The starting design was a nanobody against coproporphyrinogen III oxidase from Lentisphaera. All structures and binding effects described here were computed, and none has been tested experimentally.

Target sequence: MKLFYTLISLLSVQLISAEDAKPSFSEFILGKWEFDIPNAIKEQEKGLKKELPEKLKDQVRAQLEGATVIIKKDEIEVLLIASEKKLKYTVKEVGPNYIKTSITYPLGGVESRTFIYENNLLYIREGNKNYMILKKPTKQ

Starting nanobody: QVQLQESGGGLVQPGGSLRLSCAASGDIDNLFILGWYRQSPGKQRELVATILAFMPISHVYSVKGRFTISRENAKNAWYLQMNSLKPEDTGVYYCHATNVDDDESWGQGTQVTVSS

This is the structural model for those sequences.
Amino acid sequence: MKLFYTLISLLSVQLISAEDAKPSFSEFILGKWEFDIPNAIKEQEKGLKKELPEKLKDQVRAQLEGATVIIKKDEIEVLLIASEKKLKYTVKEVGPNYIKTSITYPLGGVESRTFIYENNLLYIREGNKNYMILKKPTKQ
Amino acid sequence: QVQLQESGGGLVQPGGSLRLSCAASGDIDNLFILGWYRQSPGKQRELVATILAFMPISHVYSVKGRFTISRENAKNAWYLQMNSLKPEDTGVYYCHATNVDDDESWGQGTQVTVSS
């Protein structure tokens, strides 16, 4: 944590400055994300063990293309073309490339989810099931 | 095969609210697209809102922001919250689902009447 040692003392900086504390994973994931639509489709096909009909793939593209996901400290905001949704989450455990959370839905449901970053993608999953697969926005 | 059952329809005054519920039973693990349609007297059935079953999000069909579809995975149900209702919203509301093979299932419909 870079700010941690800037605030504490110059004496501790020399032992830690070569390994400046990076933000925790819960801070790393903050910000703007987009859906990785090809992998979202592959994830559904993996569970089915067959290819989705092209019409259904088109529906996935139509709903997710152009959508923005903004991850905030305790909230995920999903901005679709015609709507938005906010999902509250509480961090339960922090690892080097993951957090374990509880997500609370507006109608009161609570589900456990792990946010994990691998291969430049952010997965929001439970066990082996990926509910969201996100990528950093392309610059436009 | 999937069975869909609507509930929550009825008579409401203009400006009022209703919450429709769709309960699904049968082969529900293969549902892919969930939705609501409506049919007003003398008109074709029209799409109100849909969501992707695998997403933990709701999709709002922009009836000028007055209607919201939502889903609750644990209950195998999805909902249509209808606010600021107008007489033009009167009609039969159907829940609808498409499975992963593009097979469609329809509920029997629930009447919504907006009248003073």
């Amino acid at each position: 944590m870079k700010l941690f040692y800037t605030l504490i003392s110059l004496l501790s900086v020399q032992l830690i400055s070569a390994e400046d504390a990076k933000p925790s994973f819960s801070e790393f994931i903050l910000g703007k994300w987009e859906f990785d639509i090809p992998n979202a489709i592959k994830e559904q096909e993996k569970g089915l063990k067959k290819e989705l009909p092209e019409k259904l793939k088109d529906q996935v593209r139509a709903q997710l293309e152009g959508a923005t996901v903004i991850i905030k400290k305790d909230e995920i905001e999903v901005l679709l073309i015609a709507s938005e949704k906010k999902l509250k989450y509480t961090v339960k455990e922090v690892g080097p490339n993951y957090i374990k959370t509880s997500i609370t839905y507006p109608l009161g449901g609570v589900e456990s989810r792990t946010f994990i970053y691998e291969n430049n993608l952010l997965y929001i999953r439970e066990g082996n099931k990926n509910y969201m697969i996100l990528k950093k926005p392309t610059k436009q | 095969q999937v069975q869909l059952q609507e509930s929550g329809g009825g008579l409401v005054q203009p400006g009022g609210s209703l919450r429709l519920s769709c309960a699904a039973s049968g082969d529900i693990d293969n549902l892919f697209i969930l939705g609501w349609y409506r049919q007003s007297p003398g008109k074709q059935r029209e799409l109100v809102a849909t969501i992707l079953a695998f997403m933990p999000i709701s999709h709002v069909y922009s009836v000028k922001g007055r209607f919201t579809i939502s889903r609750e995975n644990a209950k195998n149900a999805w909902y249509l919250q209808m606010n600021s209702l107008k007489p033009e919203d009167t009609g039969v509301y159907y829940c609808h689902a498409t499975n992963v093979d593009d097979d469609e299932s329809w509920g029997q419909g629930t009447q919504v009447t907006v009248s003073s």

Residues are numbered sequentially along each chain, without an antibody numbering scheme. The nanobody's F32 in CDR1, L52 and F54 in CDR2, and V100 in CDR3 lay against a helical part of the target. The CDR2 loop continued onto the target's strands through P56, I57 and S58. In CDR3, D101 and D102 formed salt bridges with target K50 and K55, respectively.

Each mutant was compared with the reference, the best design up to that point, which was initially the starting nanobody.

## Mutant 1: position 59

The change was H to Y at position 59, in CDR2, where the histidine grazed target S83. The predicted effect was neutral, and the reference was kept. Tyrosine only brushed target L80, so the larger ring apparently found little to grip.

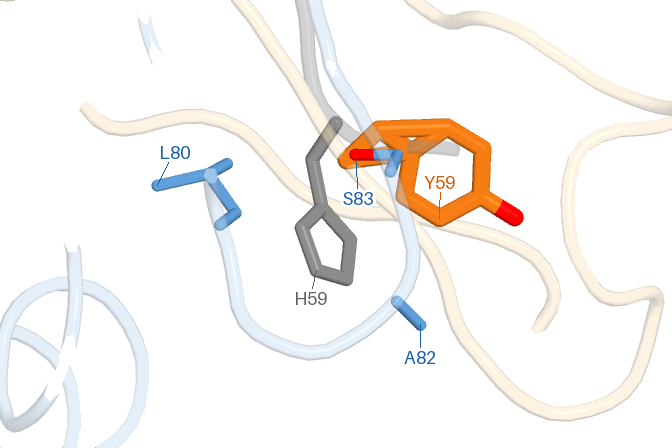
H to Y at position 59 near target L80, A82 and S83, with the old side chain gray, the new one orange and target residues blue. Each close-up shows one of several predicted models, with close polar atoms joined by dashes; the text follows the consensus of the predictions, so the two can differ.

## Mutant 2: position 52

L to N at position 52 replaced a CDR2 leucine that rested on target V60, Q63 and L64. This mutant was predicted to bind far more weakly and was dropped. It could not be placed reliably on the target. Asparagine is close to leucine in size, but its polar amide probably suited this largely hydrophobic patch poorly.

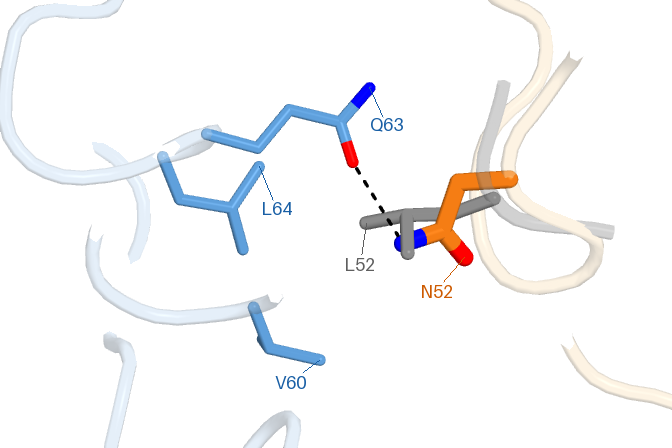
L to N at position 52, with target V60, Q63 and L64.

## Mutant 3: position 54

The CDR2 phenylalanine lying against target Q44 and V60 was changed, F to M at position 54. The result scored far below the reference, with no dependable model of the complex. Methionine is also hydrophobic, but a flexible chain may be a poor substitute for a flat, rigid ring.

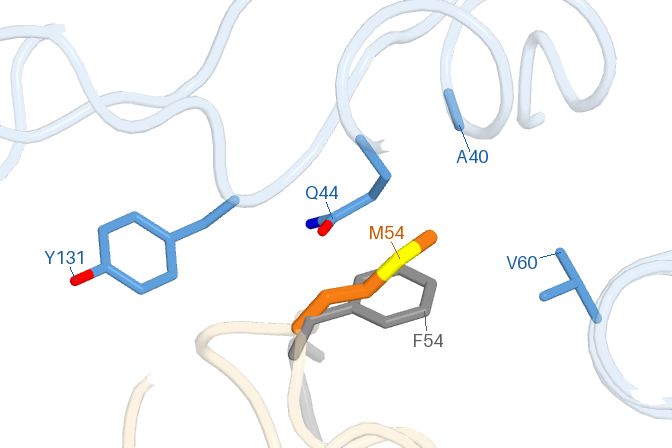
F to M at position 54, with target A40, Q44, V60 and Y131.

## Mutant 4: position 58

S to N at position 58 altered a CDR2 serine that touched and hydrogen-bonded to target K85. Predicted binding was about the same, so the reference stayed. Asparagine kept the contact but lost the hydrogen bond, suggesting that the bond contributed little.

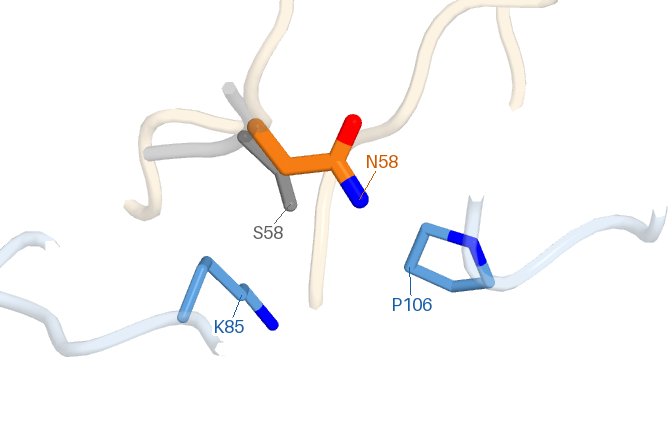
S to N at position 58, with target K85 and P106.

## Mutant 5: position 52

L to G at position 52 removed the side chain that met target V60, Q63 and L64. The change was predicted to weaken binding greatly and was discarded. The binding mode became uncertain. As with asparagine, the likely cost was the loss of leucine's hydrophobic contact with the helix.

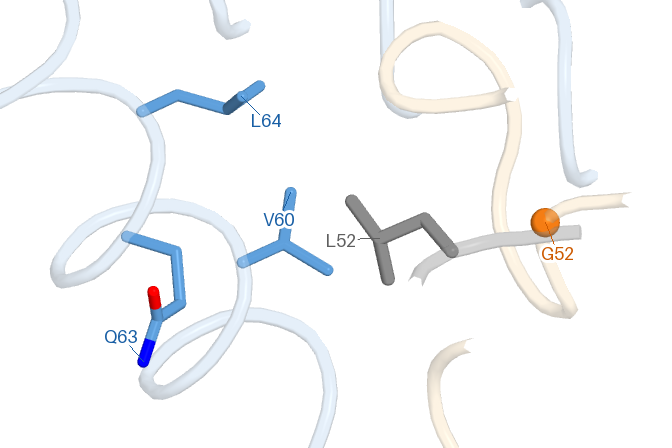
L to G at position 52, with target V60, Q63 and L64.

## Mutant 6: position 30

In CDR1, N to T at position 30 replaced a residue that only skimmed target L48. The mutant scored level with the reference and was not adopted. Threonine made no lasting contact, consistent with a peripheral position.

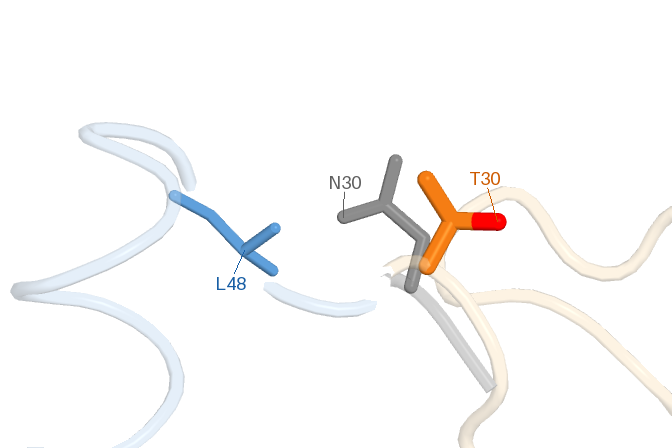
N to T at position 30, with target L48.

## Mutant 7: positions 52 and 56

This mutant combined L to Y at position 52 with P to W at position 56. The leucine had sat on target V60, Q63 and L64, and the CDR2 proline on target L87 and M132. The predicted effect was strongly negative, and neither change was kept. No trustworthy pose emerged. Two bulky rings may have crowded the interface, though their separate effects are unknown.

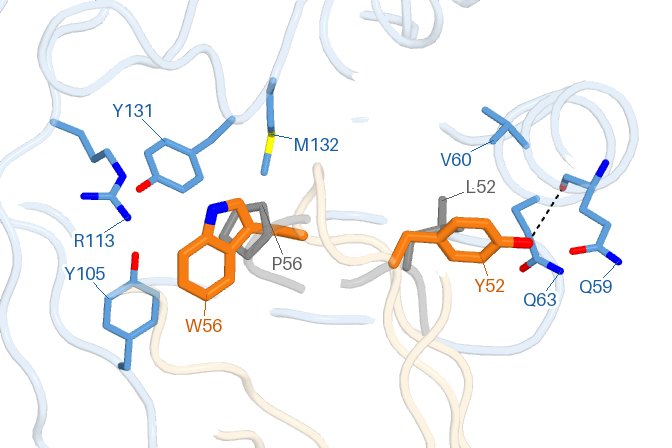
L to Y at position 52 and P to W at position 56, with target V60, Q63, Y105, Y131 and M132.

## Mutant 8: position 54

F to R at position 54 put a charged side chain in place of the ring contacting target Q44 and V60. The mutant scored below the reference and was set aside. Its placement was unreliable. Losing the ring was again the probable cause, although nothing in the contacts explains why arginine cost less than methionine.

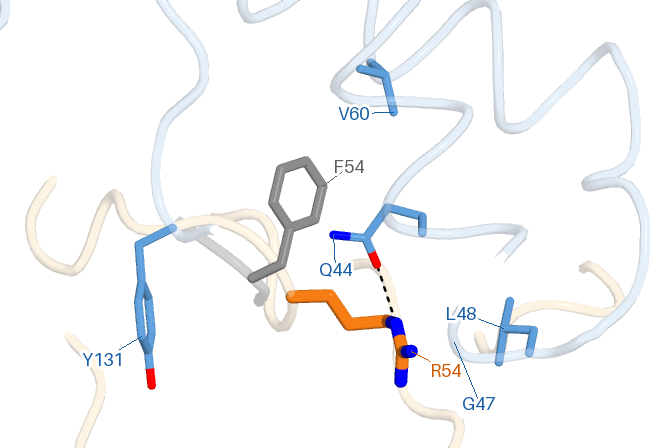
F to R at position 54, with target Q44, L48 and V60.

## Mutant 9: positions 54 and 58

F to I at position 54 was paired with S to F at position 58. The old residues had touched target Q44 and V60, and target K85, respectively. Together the changes were predicted to weaken binding severely, so both were rejected. The complex could not be modeled with confidence. Losing F54 might have been enough, but the new ring at position 58 may also have interfered.

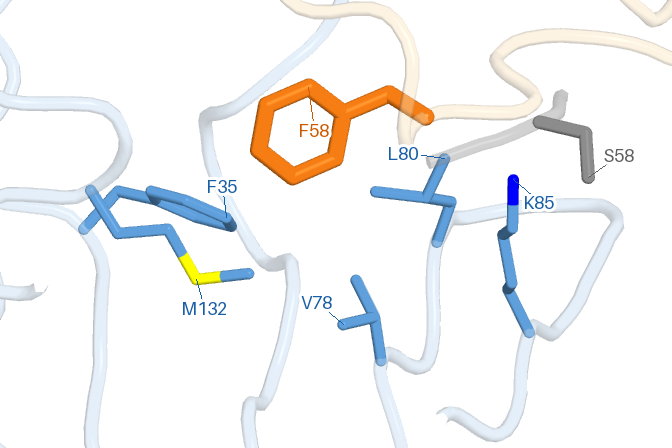
S to F at position 58, with target V78, L80 and K85.

## Mutant 10: positions 32 and 52

The changes were F to M at position 32 and L to E at position 52. The CDR1 phenylalanine had spanned target Q44, L52, L56 and V60, while the leucine met target V60, Q63 and L64. This pair scored far below the reference and gave no credible pose. A carboxylate on the hydrophobic patch was a plausible cause, but the effect of replacing F32 could not be separated out.

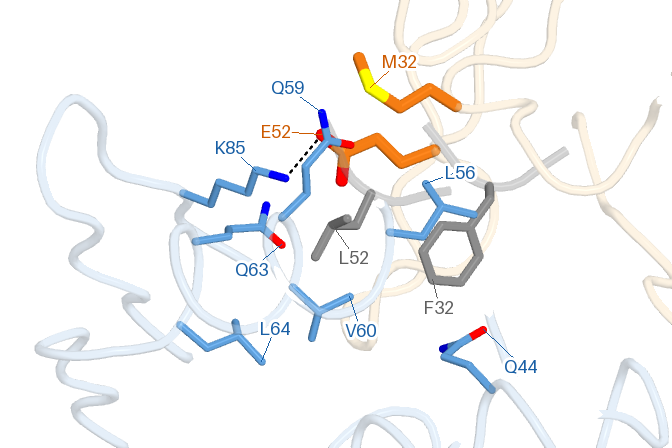
F to M at position 32 and L to E at position 52, with target Q44, L56, V60, Q63 and L64.

## Mutant 11: positions 56 and 102

P to R at position 56 came with D to A at position 102. The proline had contacted target L87 and M132, and the CDR3 aspartate had formed a salt bridge with target K55. The mutant was predicted to bind more tightly and became the reference, with both changes carried forward.

Arginine lay against target Y105 and Y131 and formed a salt bridge with target E111, though it also came near the positive charge of target R113. Alanine gave up the salt bridge and settled against target P53 and L56. Arginine's long chain and flat, charged tip plausibly suited a site with both aromatic and acidic residues, but either change could have contributed.

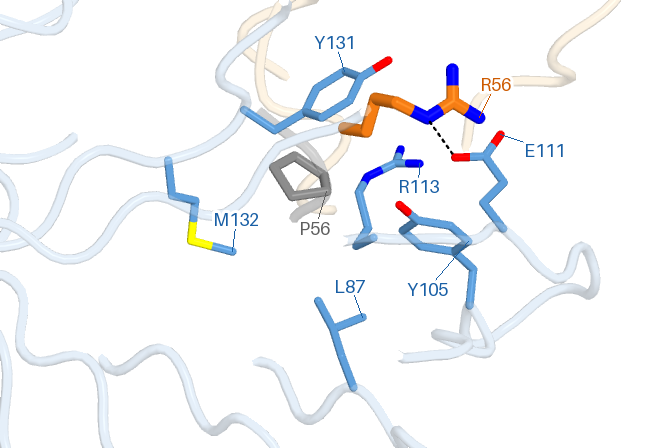
P to R at position 56, with target Y105, E111, R113 and Y131.

## Mutant 12: position 58

S to G at position 58 removed a side chain that, in the new reference, still touched target K85 but no longer hydrogen-bonded to it. The predicted effect was positive, and this mutant took over as the reference.

The glycine backbone hydrogen-bonded to target S83. Nearby, the nanobody's I57 regained contact with target K85 and its H59 reached target A82, while its M55 and I57 lost contact with target L64 and M132, respectively. Glycine's small size and backbone freedom may have let the loop fit the strands more closely than serine or asparagine allowed.

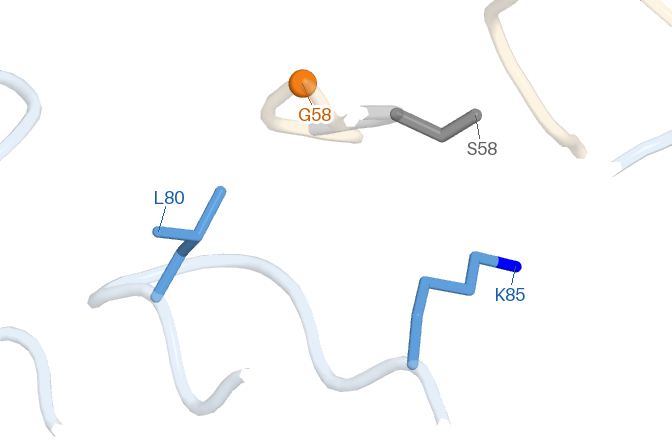
S to G at position 58, with target L80 and K85.

## Mutant 13: positions 54 and 99

F to Y at position 54 was combined with N to G at position 99. The phenylalanine now touched target Q44, V60 and L64, whereas the CDR3 asparagine only grazed target L56. Much weaker binding was predicted, and the reference stood. No reliable pose was found. The added hydroxyl may have fitted poorly, or glycine may have loosened CDR3.

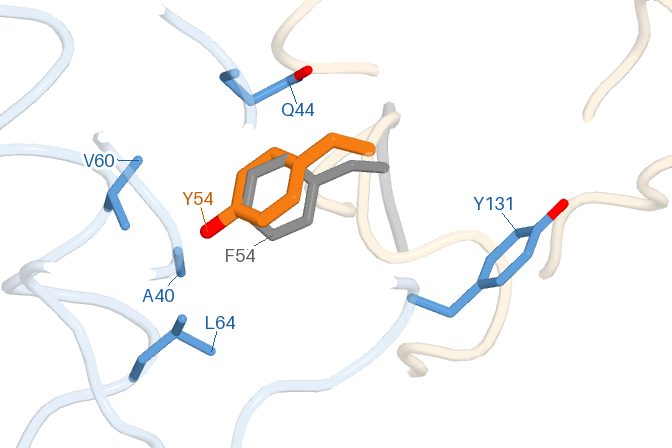
F to Y at position 54, with target Q44, V60, L64 and Y131.

## Mutant 14: positions 54 and 102

F to L at position 54 accompanied A to P at position 102. The ring had rested on target Q44, V60 and L64, and the alanine on target L56. The mutant scored far below the reference and was abandoned. Its position on the target was uncertain. That matched the other replacements of F54, although proline could also have distorted CDR3.

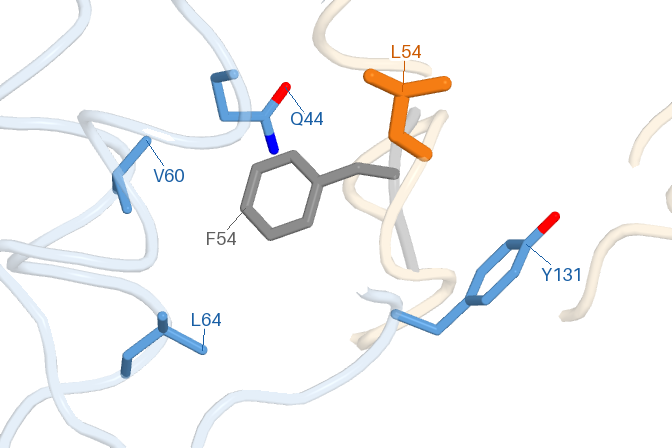
F to L at position 54, with target Q44, V60 and L64.

## Mutant 15: position 56

R to N at position 56 replaced the arginine that contacted target Y105 and Y131, paired with target E111 and lay near target R113. This change was predicted to weaken binding, so arginine stayed.

Asparagine only brushed target K85 and Y105. The salt bridge disappeared, as did the hydrogen bonds from the nanobody's G58 to target S83 and from its T68 to target K85. This single change suggested that arginine's reach and charge were useful despite the neighboring positive charge.

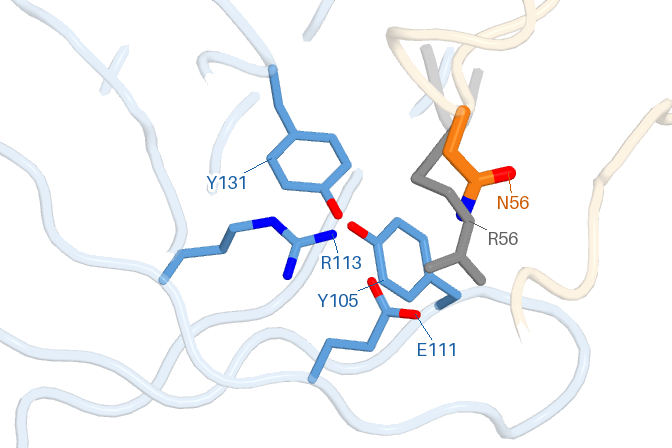
R to N at position 56, with target Y105, E111, R113 and Y131.

## Mutant 16: positions 52 and 57

L to I at position 52 was paired with I to E at position 57. The leucine had met target V60, Q63 and L64, and the CDR2 isoleucine had nestled among target V78, L80, K85, L87 and P106. The predicted effect was strongly negative, and neither change was retained.

I52 preserved leucine's contacts, but E57 touched only target L87, and the hydrogen bond from the nanobody's G58 to target S83 was lost. This pointed to a charge in a hydrophobic site as the likelier problem, though neither change was tested alone.

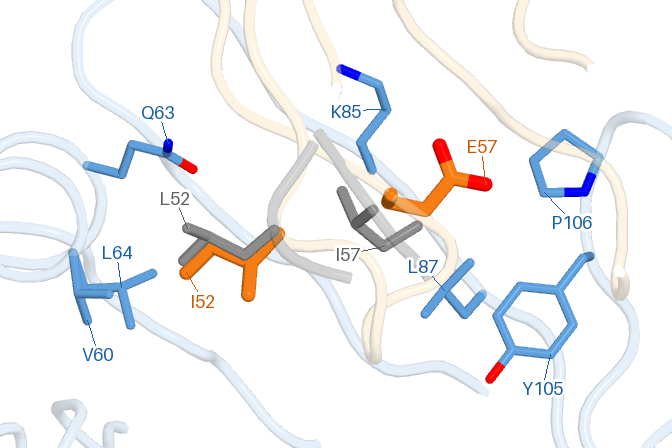
L to I at position 52 and I to E at position 57, with target V60, L64, K85, L87 and P106.

## The final design

The best design was mutant 12, carrying P to R at position 56, S to G at position 58 and D to A at position 102. It scored far above the starting nanobody, and its interface was modeled with confidence.

Final nanobody: QVQLQESGGGLVQPGGSLRLSCAASGDIDNLFILGWYRQSPGKQRELVATILAFMRIGHVYSVKGRFTISRENAKNAWYLQMNSLKPEDTGVYYCHATNVDADESWGQGTQVTVSS

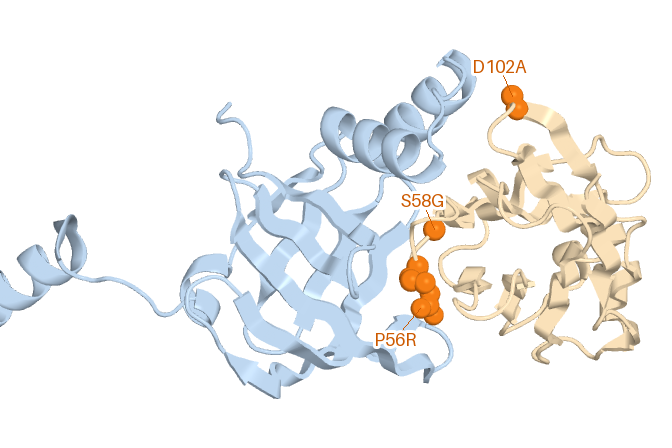
The whole final complex, with the target pale blue, the nanobody pale orange and side chains that differ from the start as orange spheres.

## What this target wants

The predictions favored a hydrophobic core against the target's helical surface around V60 and L64, built from the nanobody's F32, L52 and F54. Leucine at position 52 and phenylalanine at position 54 had the clearest support, as every mutant that altered either scored lower.

On the strands, the predictions favored arginine at position 56 to reach target Y105, E111 and Y131, and glycine at position 58 to bring the backbone to target S83. Position 57 appeared to need a hydrophobic side chain, though that evidence came from a double mutant. In CDR3, D101 kept its salt bridge with target K50, while alanine served at position 102 without its own benefit being established.

The changes to avoid, by these predictions, were polar residues or glycine at position 52, loss of the phenyl ring at position 54, a short neutral amide at position 56, and probably a charge at position 57.